The target is an XRE family transcriptional regulator from Pseudomonadota: MKSKPNYHDIFCQRLKQARLAKGLSQKQLGIEAGIDEFVASPRINRYERGVHEANTETIQLLADALGVPLAYFYTADNELAELILAFQALSSEDKPEVLALVKSRAERPRQA

The starting design is a 63-residue minibinder: SLEERKERERAEVAARLKRDHEGERAENARNGESQEEVDRSFENGMKAMEESLDKKYAELAAQ

A model of the two together, with the target as the first chain:
Amino acid sequence: MKSKPNYHDIFCQRLKQARLAKGLSQKQLGIEAGIDEFVASPRINRYERGVHEANTETIQLLADALGVPLAYFYTADNELAELILAFQALSSEDKPEVLALVKSRAERPRQA
Amino acid sequence: SLEERKERERAEVAARLKRDHEGERAENARNGESQEEVDRSFENGMKAMEESLDKKYAELAAQ
């Protein structure tokens, strides 16, 4: 029996991971997300530490600045989170093909 | 005038920073954390803002 994921912790981890992956400082991310330059760095730092929760509008702006879908922040399954980012990065030509494959594999009977 | 524009801009940025600060303090209080970091970052941000505007408008006045 699994405990429920702590989505607050997941958000903080995903935010920091995405920022580092894009090579942004906390200040740079804050500015790109529309936070005033004079308070951007400490504000992002508090979001990543989980001591202050961003409102929904700010979370969407952070996702946009990082180039990740909003869902990424709340995806507890690491493999699914990686799939979300990888799928977003696919060409419009490749997306239907990959989606069809995933759907086909999901329809196969499980081995018991 | 430049002086009037400077004061208008200062007032607008200060009001935005104060509103943001009030919201951040309220959320931090709900989470039970000390307000020291939030207050310090606000004070530092206000100082940096005032210095930035002083420099910007001194440069404009020299043109």

The site runs from the target's D36, F38 and V39, through a helix bearing P42, R43, R46 and R49, to a loop around H52. The binder meets it with two helices and their connecting loop, placing nonpolar side chains against F38 and V39 and acidic ones against the arginines. All structures and binding effects here are inferred by computation, and none has been measured. Each variant carries one or more swaps in the binder and is compared with the baseline, the best design so far.

What does V38Q do in the binder's second helix?

The modelled interaction gets weaker. Valine rests against target R46, whereas the longer, polar glutamine leaves the binder without a reliable placement, so its contacts cannot be read.

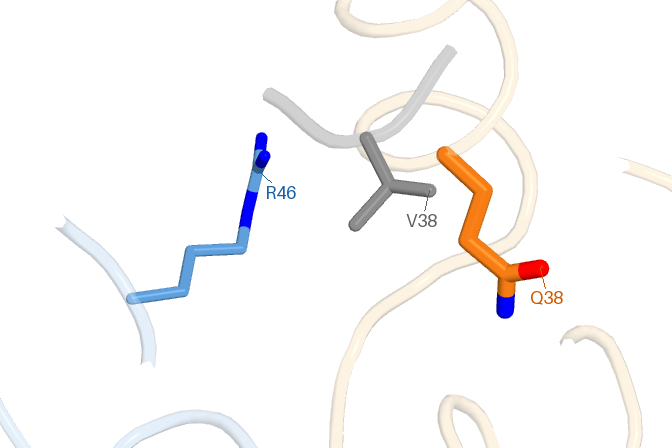
V38Q beside target R46, with the old side chain in gray, the new one in orange and the target residue in blue. Dashes in these pictures mark polar contacts in a single prediction; a bond that most other predictions lack is treated as absent in the text.

What about an acidic side chain there, V38E?

This also weakens the modelled interaction. Glutamate could in principle pair with target R46, but no dependable pose emerges to show such a salt bridge. The starting design remains the baseline.

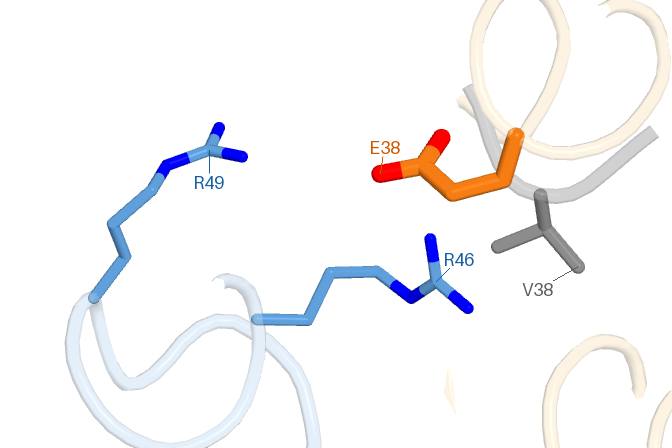
V38E with target R46 and R49.

How does E33Q fare in the binder's loop?

The modelled interaction gets stronger, and the swap is kept. Glutamate lay against target V51, while the neutral glutamine lies against H52 and hydrogen-bonds to the backbone of E53. Its amide can donate a hydrogen bond, which may explain the gain. Elsewhere, binder E27 picks up target A54 and N55, and binder A48 loses its packing with target F38.

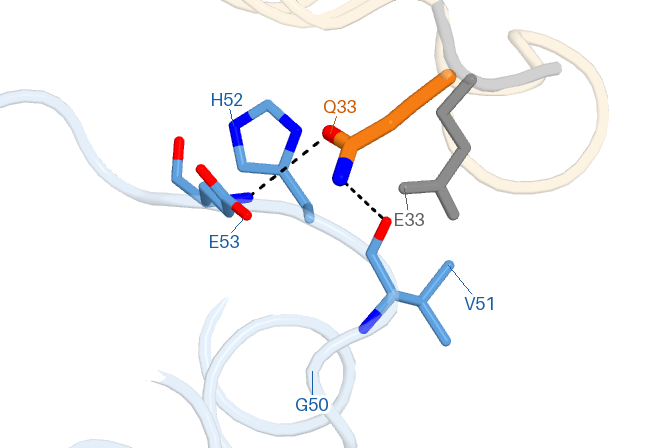
E33Q with target G50, V51, H52 and E53.

What follows from M49I in the second helix?

Predicted binding becomes much weaker. Methionine sits against the ring of target F38, and with isoleucine the binder's position is uncertain. A flexible, unbranched chain may fit that ring better than one that branches near the backbone.

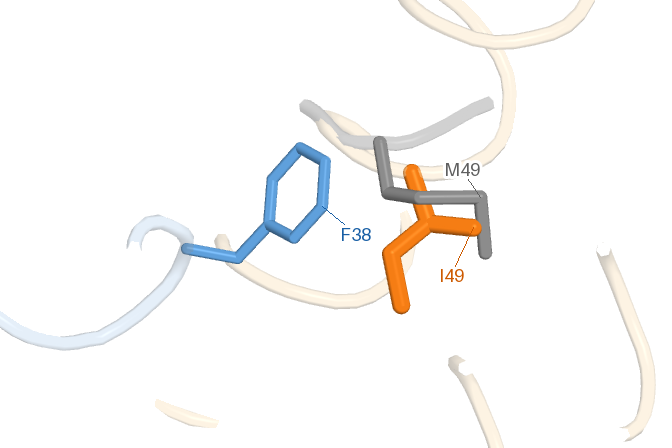
M49I beside target F38.

How do L17M+N28S+E37Q act together?

They weaken the modelled interaction. Methionine keeps leucine's contacts with target D36 and F38 but loses V39. The shorter serine gives up asparagine's hydrogen bond to target H52, and glutamine forfeits glutamate's salt bridge with target R49. Any of these losses could contribute.

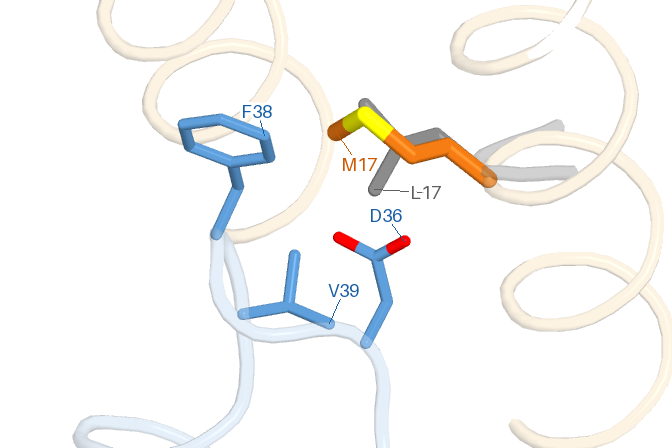
L17M with target D36, F38 and V39.

What happens with V38A?

The result is a stronger modelled interaction and a new baseline. Alanine only grazes target R46, where valine packed against it, and binder S41 loses its hydrogen bond to that arginine. These contacts do not explain the gain, though relief of crowding is one possibility.

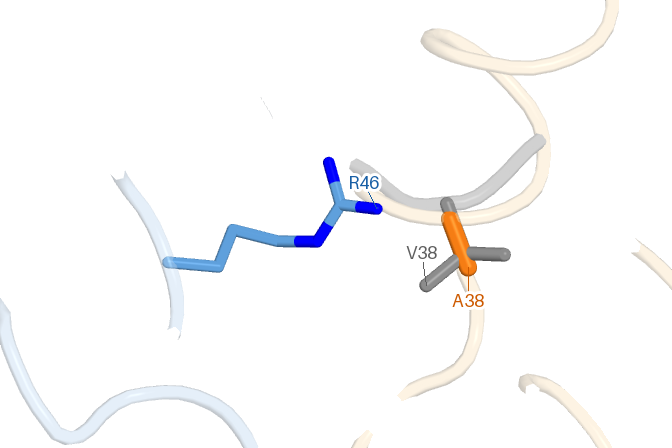
V38A beside target R46.

Where does A29E+Q33E+A38V lead?

It leads to a much weaker modelled interaction. Binder position 29 has no lasting target contact before or after. Glutamate at 33 loses the hydrogen bond to the backbone of target E53, and valine only brushes target R46, although binder S41 regains its bond there. Undoing both earlier gains probably accounts for much of the drop.

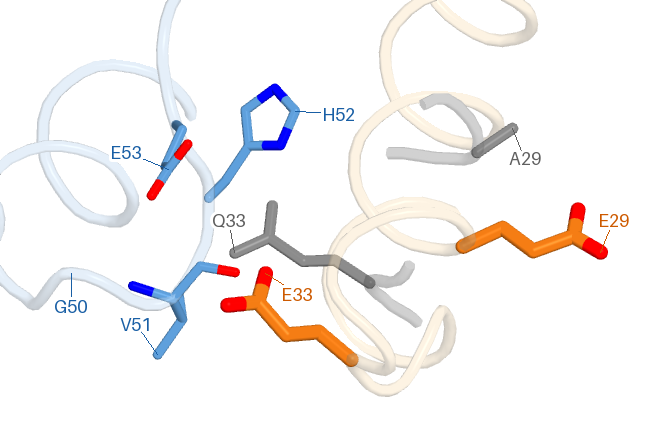
Q33E and A29E, shown with target G50 through E53.

What is the effect of A38L?

The computed interaction weakens. Leucine reaches target H52, the backbone of binder S34 bonds to that histidine, and binder S41 bonds to target R46. The added contacts do not explain the decline, and alanine stays despite making so little contact.

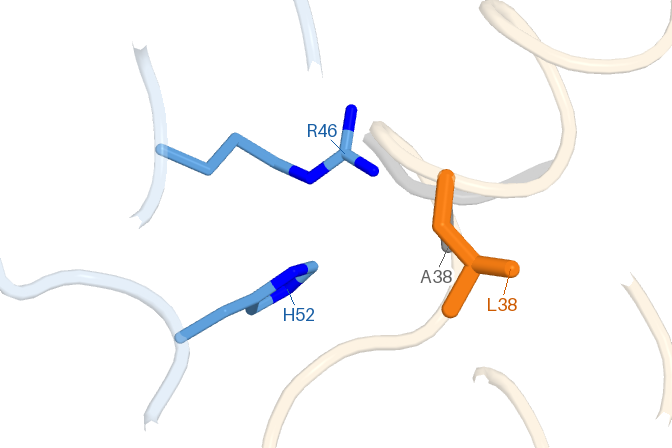
A38L with target R46 and H52.

How does the first helix respond to V13L+R16Q+L17V?

Modelled binding weakens sharply, with no trustworthy pose. In the baseline, binder V13 touches target F38, binder R16 forms a salt bridge with target D36, and binder L17 lies against target D36 and V39. Charge and shape change together, so their effects cannot be separated.

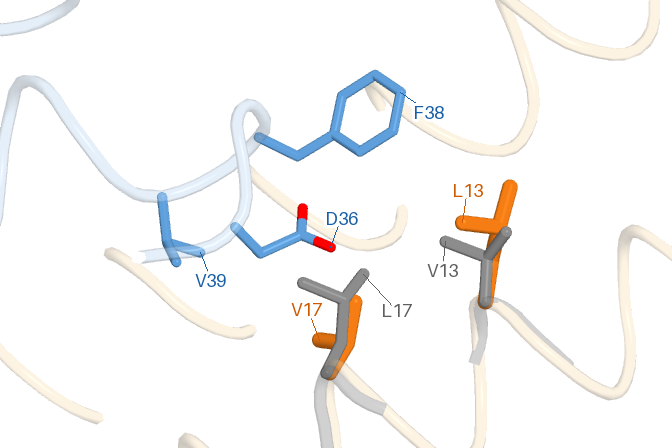
V13L and L17V with target D36, F38 and V39.

What comes of D20Q+S41D+S52A?

The modelled interaction grows stronger, and all three swaps join the baseline. Binder position 20 trades a salt bridge with target R43 for hydrogen bonds to the backbone of G34 and D36, plus packing against I35. Aspartate at 41 keeps serine's contact with target P42 and adds a salt bridge with R46. Alanine at 52 meets target F38 as serine did, and the backbone of binder S34 bonds to target H52. The new polar contacts plausibly help, but no single swap can take the credit.

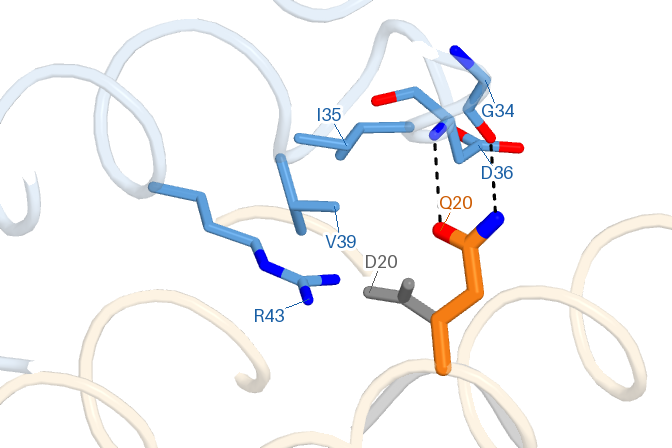
D20Q with target G34, I35, D36, V39 and R43.

What does Q20V change?

It makes the modelled interaction much weaker and leaves the pose unresolved. Valine's short, nonpolar side chain cannot supply the hydrogen bonds that glutamine makes to the target backbone, a likely reason for the loss.

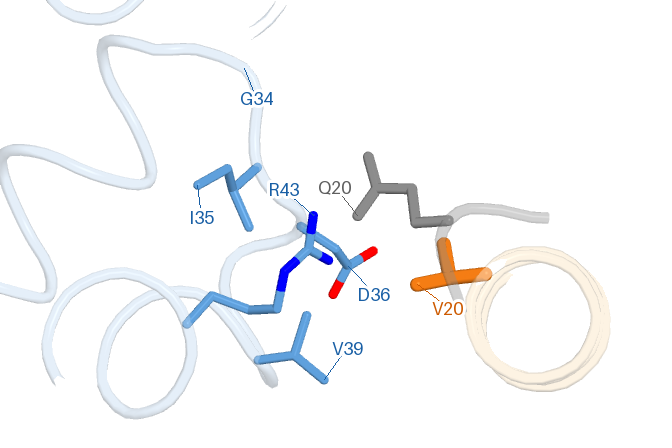
Q20V with target G34, I35, D36, V39 and R43.

How does L17Y+Q33Y+A52I turn out?

Predicted binding is far weaker, and the binder cannot be placed with confidence. The swaps add bulk where the baseline meets target D36 and V39, H52 and E53, and F38, respectively. Crowding or the loss of the loop glutamine's amide could be responsible.

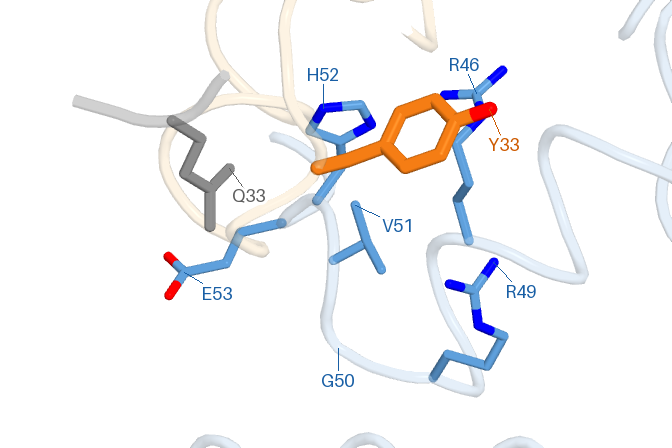
Q33Y with target R46 and R49 through E53.

And E27K+A38Y+D41F?

The modelled interaction again weakens greatly, without a reliable pose. The variant removes the glutamate that bonds to target N55 and the aspartate that pairs with target R46, and puts a large ring at binder position 38. Both the bulk and the more positive charge may suit this arginine-rich site poorly.

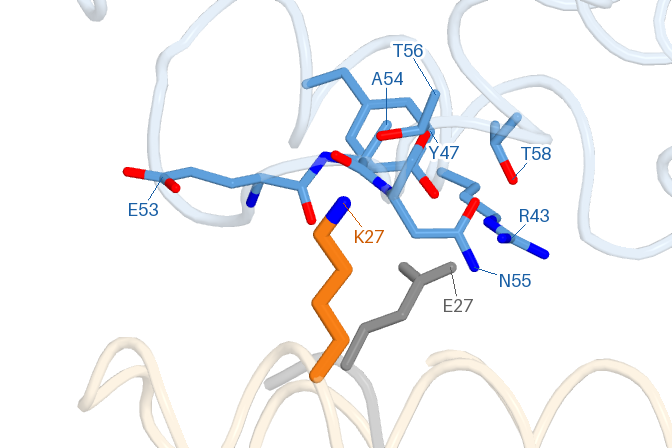
E27K with target residues including R43, A54 and N55.

Does E50D make a difference?

The modelled interaction stays about the same, and the baseline keeps glutamate. Neither acid makes a steady contact with the target from this second-helix position, which probably explains why the shortening matters so little.

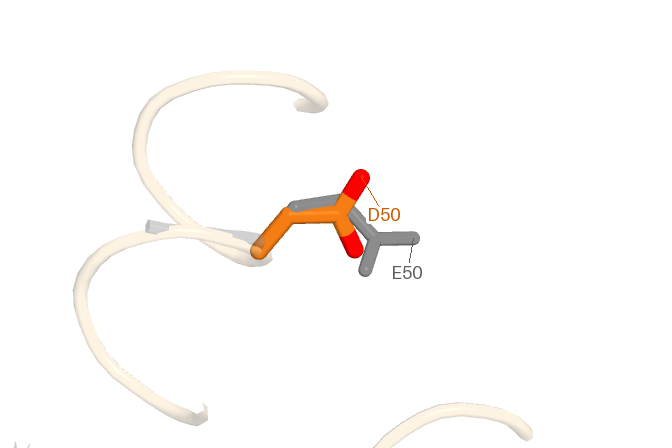
E50D, with no target residue close enough to be drawn.

What happens with N31Q+Q33W+G45V?

The computed interaction becomes much weaker, and its geometry is uncertain. In the baseline, binder N31 and Q33 both meet target E53, while binder G45 skims target F38 and V39. Every replacement is larger, and the amide at 33 disappears, but the cause cannot be assigned to one swap.

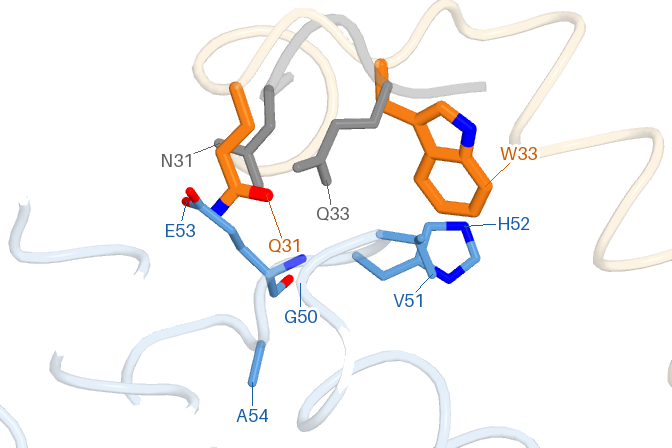
Q33W and N31Q with target G50 through A54.

How does Q20H+A48L+A52Y compare?

Its modelled interaction is far weaker, with no settled placement. Histidine may fail to reproduce glutamine's bonds to the target backbone, and enlarging both alanines near target F38 may crowd that ring.

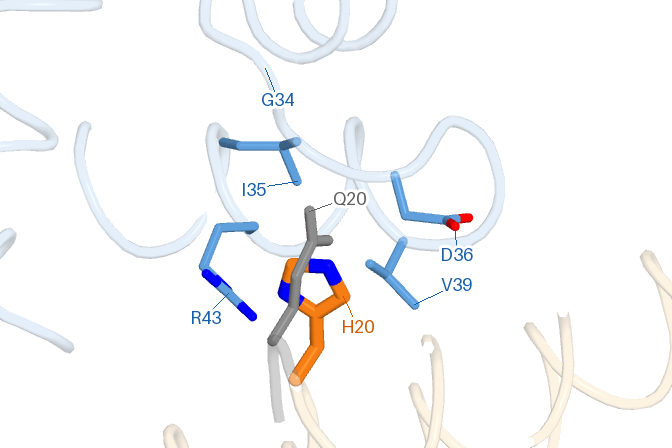
Q20H with target G34, I35, D36, V39 and R43.

What does Q20A do on its own?

It greatly weakens predicted binding, and no dependable pose is found. A methyl group cannot hydrogen-bond to target G34 or D36 and offers I35 less surface. As with valine, the result suggests that glutamine's reach and polar tip matter.

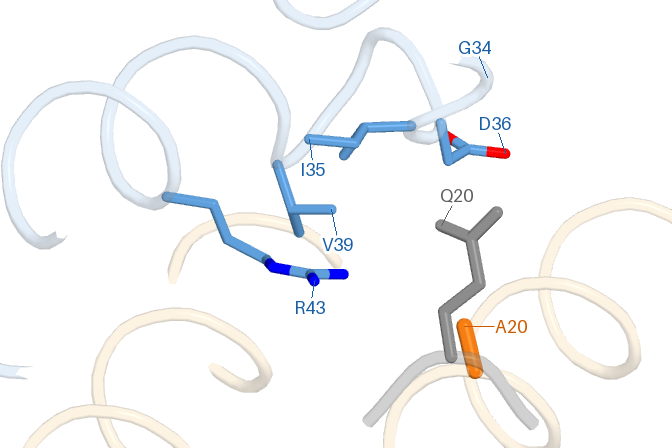
Q20A with target G34, I35, D36, V39 and R43.

What about Q20E?

The modelled interaction gets weaker. Glutamate has nearly glutamine's shape, yet it loses the backbone hydrogen bonds and only grazes target D36 and R43. Binder E27 also loses its bond to target N55. A carboxylate cannot donate hydrogen bonds and may be repelled by target D36, which could explain the preference for the amide.

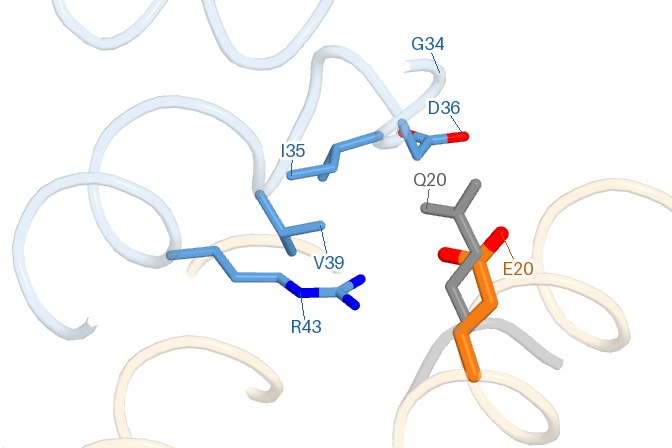
Q20E with target G34, I35, D36, V39 and R43.

Which design comes out best overall?

It carries D20Q+E33Q+V38A+S41D+S52A, with a confidently predicted interface and a much stronger modelled interaction than the starting design. Its sequence is: SLEERKERERAEVAARLKRQHEGERAENARNGQSQEEADRDFENGMKAMEEALDKKYAELAAQ

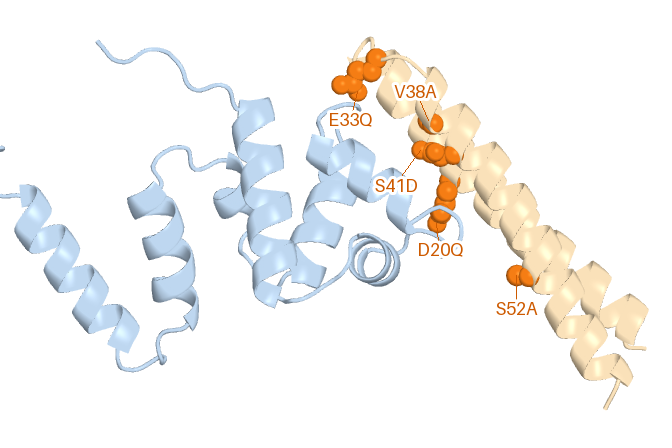
The final complex, with the target in pale blue, the binder in pale orange and the side chains that differ from the start as orange spheres.

What does this target want from a binder?

The predictions favor glutamine at binder positions 20 and 33, each bonding to the backbone of a target loop. They also favor a small alanine at 38 and methionine over isoleucine at 49. Single swaps support each of these choices.

The rest of the picture comes from contacts and combined swaps, so it is less certain. Nonpolar binder V13, L17 and A52 join M49 around target F38 and V39. Acidic binder E24, E37 and D41 pair with target R46 and R49, and binder R16 pairs with target D36. Polar binder E27, N28 and N31 line the target loop from H52 to N55.

The predictions disfavor acids in place of the two glutamines, nonpolar side chains at binder position 20, and larger ones at 38. They also count against combinations that remove salt bridges to target D36, R46 or R49, or that bring bulky rings into the interface.